# Tuning a nanobody against a Rhizobium immunity protein

The starting design is a 114-residue nanobody that rests its three CDR loops on helices and strands of an Immunity protein 35 domain-containing protein from Rhizobium.

Target sequence: MNTTKKLITLREAREIAISEAKGIIGEFLPKSGIGSILEDEYVENEDCWIFFRNRQTNIPVPNRTIVAHWAFAVSRSGEYLTVPDNYGDAKAIAVQLRRLSAYYKSHDFP

Starting design: QVQLVESGGGLVQAGGSLRLSCAASGSIEDVIYSGWYRQAPGKQRELVAAIFSDGNIIYADSVKGRFTLSRDNAKNTVYLQMNSLKPEDTAVYYCNVFGFPEYWGQGTQVTVSS

Numbering is sequential along each chain, not an antibody scheme. All structures, and the effect of every swap, are inferred from computer predictions rather than measured.

The binder's Tyr33, Leu47, Phe52 and Ile58 gather around the target's Ile66. Binder Ile32, Phe98 and Phe100 meet the surface around target His69 and Pro84, while binder Asp30 pairs with target Arg99. Each variant is built on, and compared with, the best design so far, called the incumbent.

## Phe52Leu/Ile58Asp/Phe98Gln

In CDR2, Phe52 touches the target's Ile66 and His69, and Ile58 touches Ile66. In CDR3, Phe98 lies against target His69, Trp70, Thr82, Val83 and Pro84. Is this variant predicted to bind better than the incumbent, worse, or the same?

Far worse, and no reliable pose emerges. Polar groups replacing hydrophobic ones probably suit these surfaces poorly, though no single swap can be blamed.

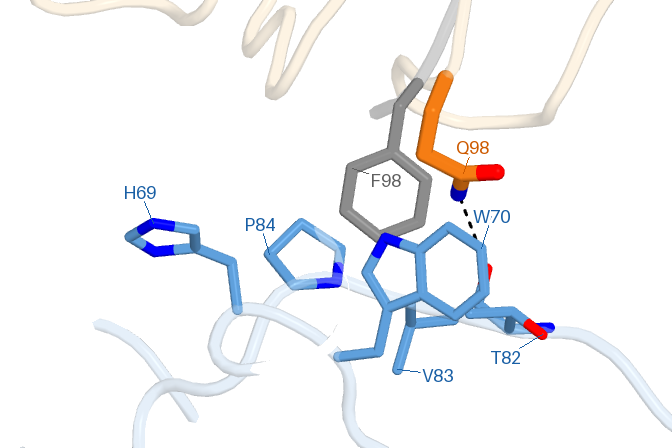
Phe98Gln beside target His69, Trp70, Thr82, Val83 and Pro84, with the old side chain gray, the new one orange and the target blue. Throughout, dashed lines are the polar contacts of just the one model drawn; the description keeps to bonds found in a majority of the models.

## Ile32Pro

Ile32, in CDR1, rests on the target's His69 and Pro84. Is the computed effect of proline on affinity positive, negative, or null?

Strongly negative, with the binder's placement left uncertain. Proline restricts the backbone and reaches less far than isoleucine, so it may both distort the loop and loosen the packing.

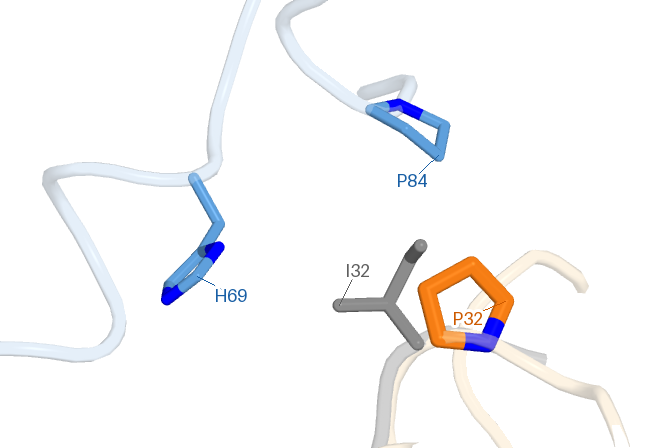
Ile32Pro, overlaid on the earlier pose, with target His69 and Pro84.

## Asp30Gln

Asp30, in CDR1, forms a salt bridge with the target's Arg99. Does glutamine improve predicted binding, or is it a liability?

It is a serious liability, and the model finds no convincing arrangement. Glutamine can hydrogen-bond but is neutral, which suggests that the negative charge matters here.

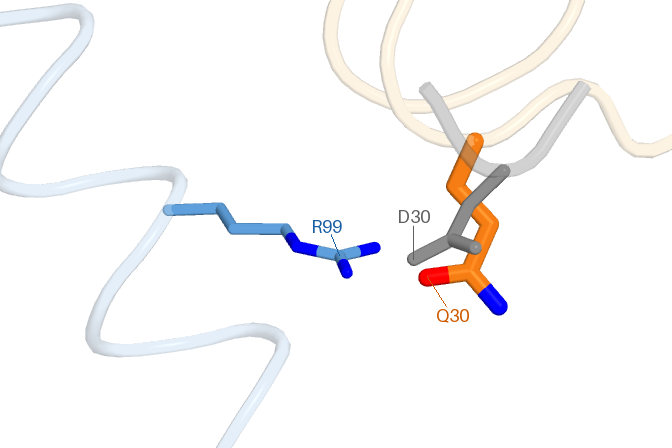
Asp30Gln, overlaid on the earlier pose, with target Arg99.

## Phe98Leu/Gly99Ala/Phe100Leu

In CDR3, Phe98 covers the target's His69, Trp70 and Thr82 through Pro84. Binder Gly99 grazes Pro84, and binder Phe100 leans on target Pro84 and Arg99. Might this variant be expected to bind more poorly?

Yes, much more poorly, and without a dependable pose. Losing the rings or the glycine's flexibility could be responsible, but the combination cannot tell us which.

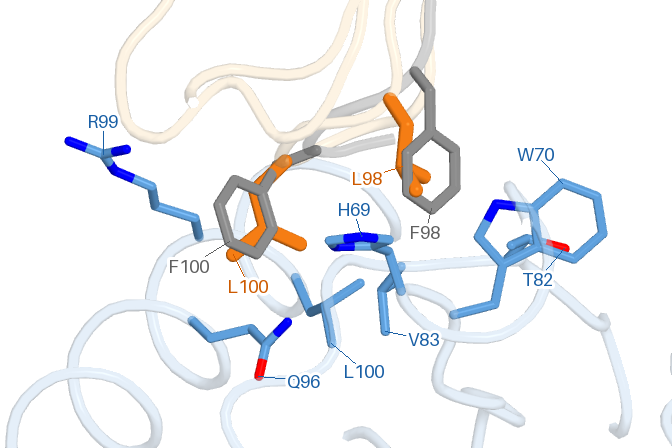
Phe98Leu and Phe100Leu among target residues including His69, Trp70, Val83 and Arg99.

## Phe100Gly

The ring of binder Phe100 sits against the target's Pro84 and Arg99. How would glycine change the modelled interaction?

It would weaken it greatly, leaving the docking unresolved. Glycine offers no side chain to cover these residues and probably makes CDR3 floppier.

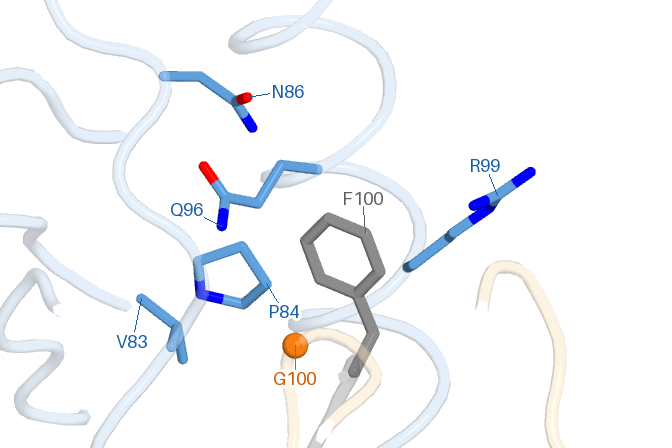
Phe100Gly, overlaid on the earlier pose, with target Val83, Pro84, Asn86, Gln96 and Arg99.

## Ile58Ser/Phe98Tyr/Phe100Lys

Binder Ile58 contacts target Ile66, Phe98 spans the patch around target His69 and Val83, and Phe100 meets target Pro84 and Arg99. Do these swaps make a weaker predicted binder?

Yes, far weaker, with no trustworthy pose. All three add polarity, and lysine would bring a positive charge near the target's arginine, but their shares cannot be separated.

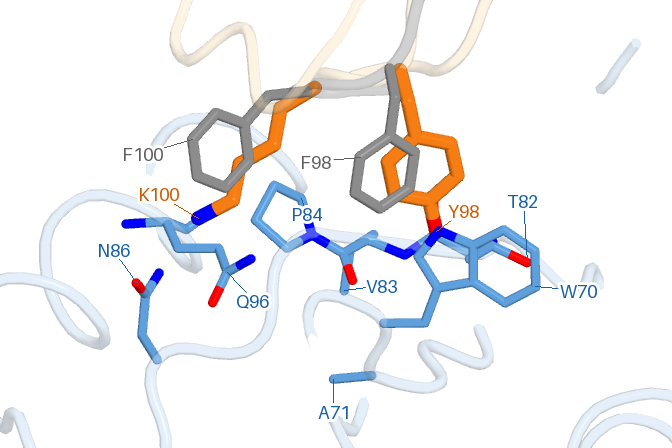
Phe98Tyr and Phe100Lys, overlaid on the earlier pose, with target residues including Trp70, Val83, Pro84 and Gln96.

## Tyr33Arg

Tyr33, in CDR1, packs against the target's Ile66 and hydrogen-bonds to its Trp70. With arginine here, is predicted binding better, worse, or the same?

Much worse, and the complex has no clear geometry. A flexible, charged chain probably cannot reproduce the tyrosine's flat packing face and well-placed hydroxyl.

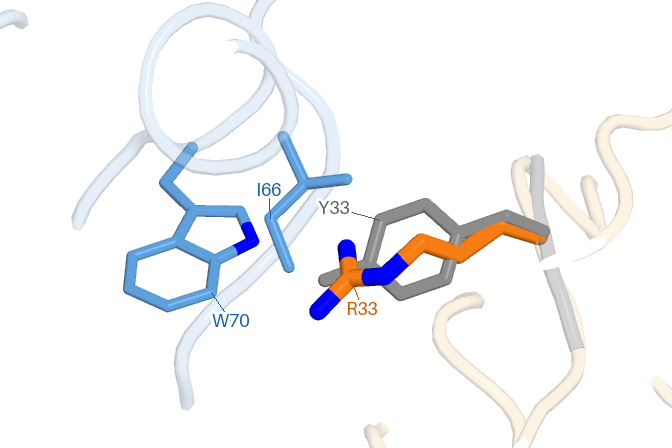
Tyr33Arg, overlaid on the earlier pose, with target Ile66 and Trp70.

## Phe100Leu

This time leucine alone replaces the binder ring that touches target Pro84 and Arg99. Is the predicted effect on affinity positive, negative, or null?

Negative, though less severely than with glycine, and the pose remains doubtful. Leucine may preserve some hydrophobic cover while lacking the broad aromatic face that suits proline and arginine.

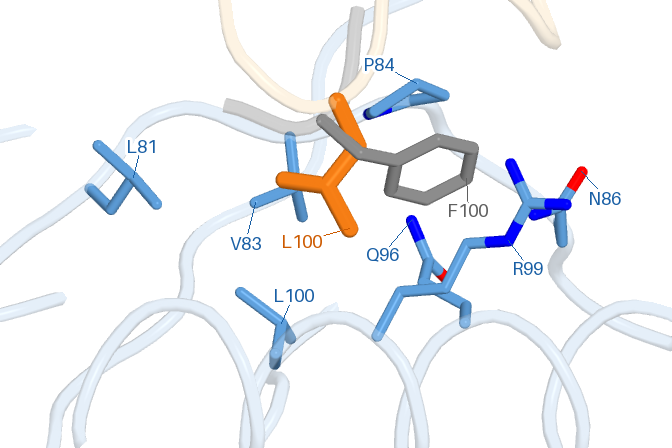
Phe100Leu with target residues including Val83, Pro84, Arg99 and Leu100.

## Tyr33Thr

Threonine, which also has a hydroxyl, replaces the binder tyrosine that touches target Ile66 and bonds to Trp70. Does it improve computed binding, or is it a liability?

It is a major liability, yielding no credible placement. Threonine is probably too short to do either job. Together with the arginine result, this points to a need for tyrosine's particular shape.

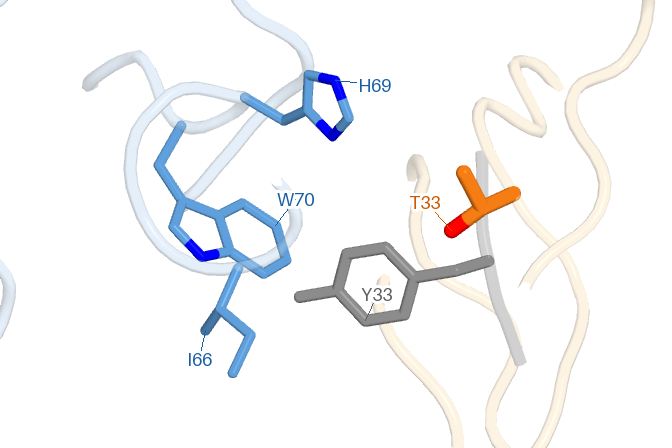
Tyr33Thr with target Ile66, His69 and Trp70.

## Phe52Met/Phe98Leu/Glu102Gln

Binder Phe52 lies on target Ile66 and His69, and Phe98 on target His69, Trp70 and Thr82 through Pro84. Glu102, in CDR3, only brushes target Thr82. Might this variant be expected to bind more poorly?

No, it should bind better, and it becomes the incumbent. Met52 settles on target Thr65 and Ile66, while Leu98 keeps His69 and Val83. Gln102 packs against target Trp70 and Thr82 and hydrogen-bonds to Thr82, including backbone to backbone. Binder Ala50 also gains target Ile66, and Ile58 gains Pro62 and Thr65.

Smaller side chains may let the binder seat differently and pair with the target's strand, although no swap can take sole credit. Leucine at 98 is evidently acceptable in this company.

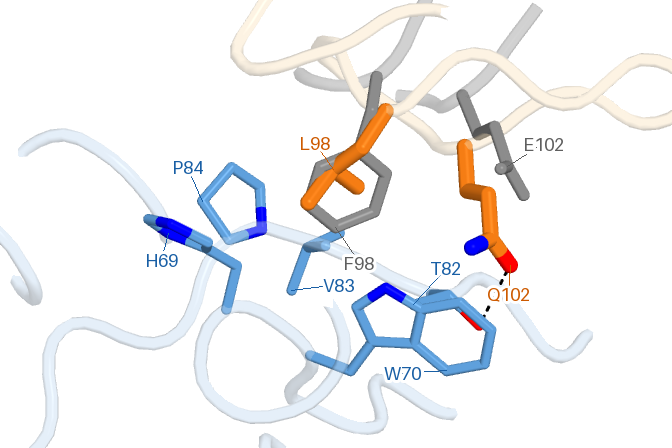
Phe98Leu and Glu102Gln with target His69, Trp70, Thr82, Val83 and Pro84.

## Ile32Val/Tyr33Gln/Leu98Val

In the new incumbent, Ile32 touches target His69 and Pro84, Tyr33 engages target Ile66 and Trp70, and Leu98 contacts target His69 and Val83. How would these swaps change the predicted interaction?

They would weaken it sharply, with no well-defined pose. Each shrinks a contacting side chain. Losing Tyr33 might be enough, given the earlier swaps there, but it is not isolated here.

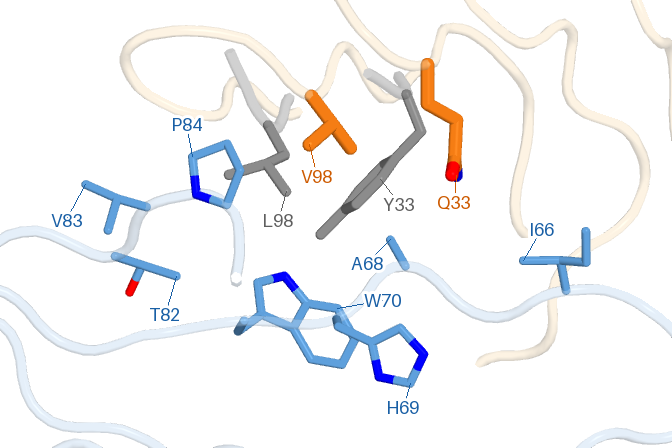
Tyr33Gln and Leu98Val with target residues including Ile66, His69, Trp70 and Val83.

## Leu98Ile

Binder Leu98, which rests on target His69 and Val83, becomes its isomer. Is the result a weaker predicted binder?

Yes, far weaker, and its position on the target is uncertain. Size and hydrophobicity hardly change, so shape is the likely cause. Isoleucine branches next to the backbone, unlike leucine or phenylalanine, and may crowd the loop.

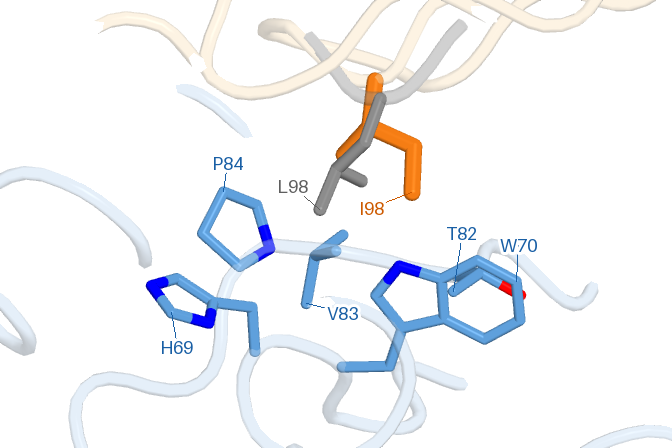
Leu98Ile with target His69, Trp70, Thr82, Val83 and Pro84.

## Asp30Glu

Binder Asp30 still pairs with target Arg99, and glutamate lengthens it by one carbon. Is predicted binding better, worse, or the same?

Better, and the swap is carried forward. Glu30 retains the salt bridge, so the contacts alone do not explain the gain, though extra reach may ease the geometry. The contrast with similarly sized glutamine again points to charge.

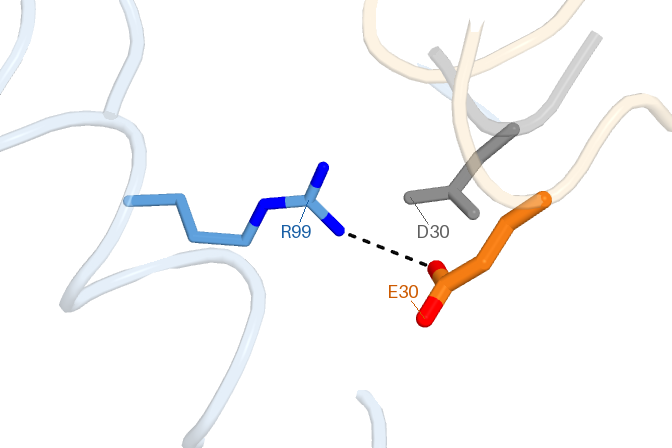
Asp30Glu with target Arg99.

## Tyr33Ile/Leu98His/Phe100Met

Binder Tyr33 engages target Ile66 and Trp70, and Leu98 touches target His69. Binder Phe100 now nestles among target Val83, Gln96, Arg99, Leu100 and Phe109. Is the computed effect on affinity positive, negative, or null?

Heavily negative, with no secure pose. The variant gives up two rings that earlier swaps suggest are important and makes position 98 polar. Any of these could contribute.

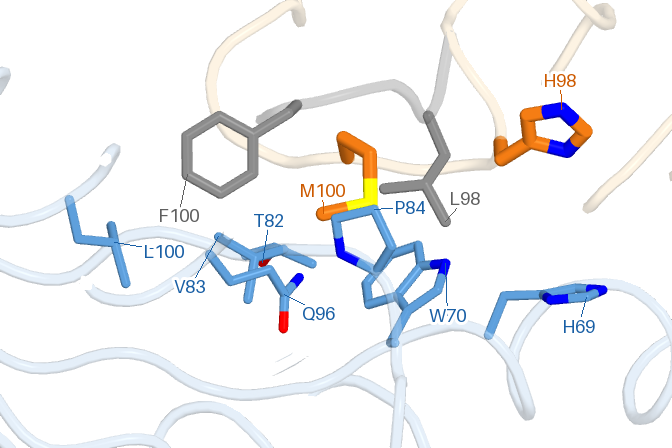
Leu98His and Phe100Met, overlaid on the earlier pose, with target residues including His69, Val83, Gln96 and Leu100.

## Pro101Ile

Pro101, in CDR3, contacts the target's Leu81 and Phe109. Does isoleucine improve predicted binding, or is it a liability?

It improves binding in the model and joins the incumbent. Ile101 packs on target Leu81 and Tyr103. Binder Phe100 also reaches Tyr103 while leaving Val83 and Gln96, and binder Tyr37 picks up target Trp70 as binder Trp104 loses it. A longer hydrophobic side chain on a freer backbone may fit CDR3 better between the target's strand and helix.

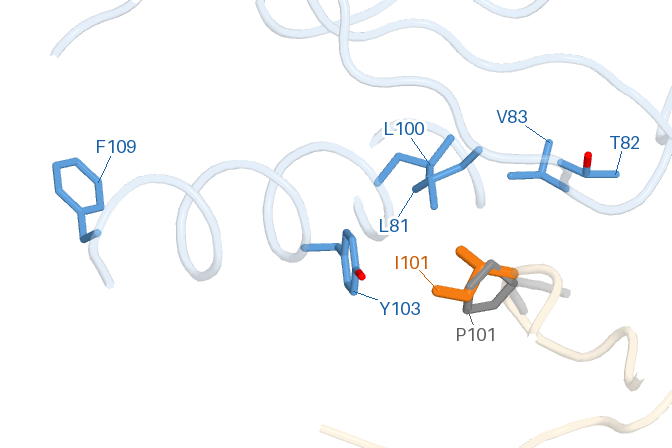
Pro101Ile with target residues including Leu81, Leu100, Tyr103 and Phe109.

## Leu98Tyr

Binder Leu98 now touches target His69, Val83 and Pro84. Might tyrosine here be expected to bind more poorly?

Yes, much poorer binding is expected. Tyr98 keeps those contacts, adds target Trp70 and Thr82, and hydrogen-bonds to the backbone of His69 and Val83. Binder Ile58 also gains target Ile66. However, binder Gln102 loses a hydrogen bond to target Thr82, and binder Leu47 leaves target Pro62.

Phenylalanine fitted here at the start, so the added hydroxyl, or a ring's bulk in the altered interface, may disturb the seating. More contacts need not mean better predicted binding.

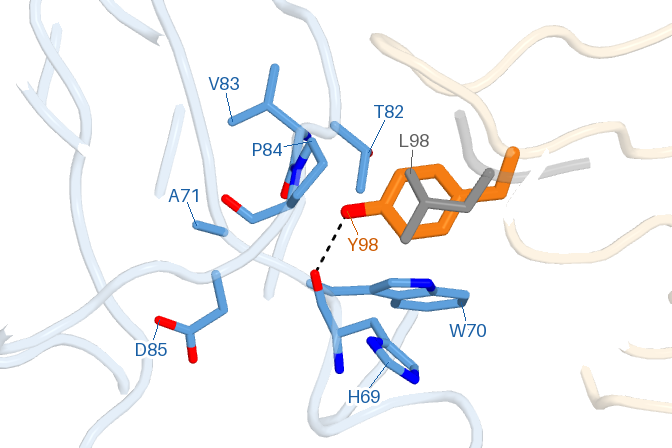
Leu98Tyr with target residues including His69, Trp70, Thr82, Val83 and Pro84.

## What this target wants

The best design carries Asp30Glu/Phe52Met/Phe98Leu/Pro101Ile/Glu102Gln. It is predicted to bind far better than the start, with a confidently modelled interface.

Final design: QVQLVESGGGLVQAGGSLRLSCAASGSIEEVIYSGWYRQAPGKQRELVAAIMSDGNIIYADSVKGRFTLSRDNAKNTVYLQMNSLKPEDTAVYYCNVLGFIQYWGQGTQVTVSS

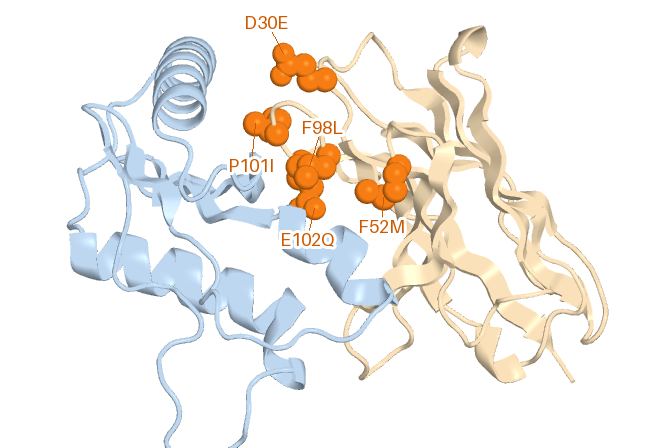
The final complex, with the target pale blue, the binder pale orange and the changed side chains as orange spheres.

The predictions favor an acidic partner for target Arg99, preferably glutamate at binder position 30, which the unchanged Glu29 joins in the final model. They favor Tyr33 against target Ile66 and Trp70, and Ile32 against His69 and Pro84. The binder's hydrophobic Leu47, Ala50, Met52 and Ile58 cover the target helix at Pro62, Thr65 and Ile66.

In CDR3, the predictions favor leucine at 98 against target His69, Val83 and Pro84, and phenylalanine at 100 against target Arg99, Leu100 and Tyr103. Isoleucine at 101 suits target Leu81 and Tyr103, and glutamine at 102 hydrogen-bonds to target Thr82. The support for Met52 and Gln102 comes only from their combination with Leu98.

The predictions argue against neutralizing binder position 30, placing proline at 32, giving up the rings at 33 or 100, and putting isoleucine or tyrosine at 98.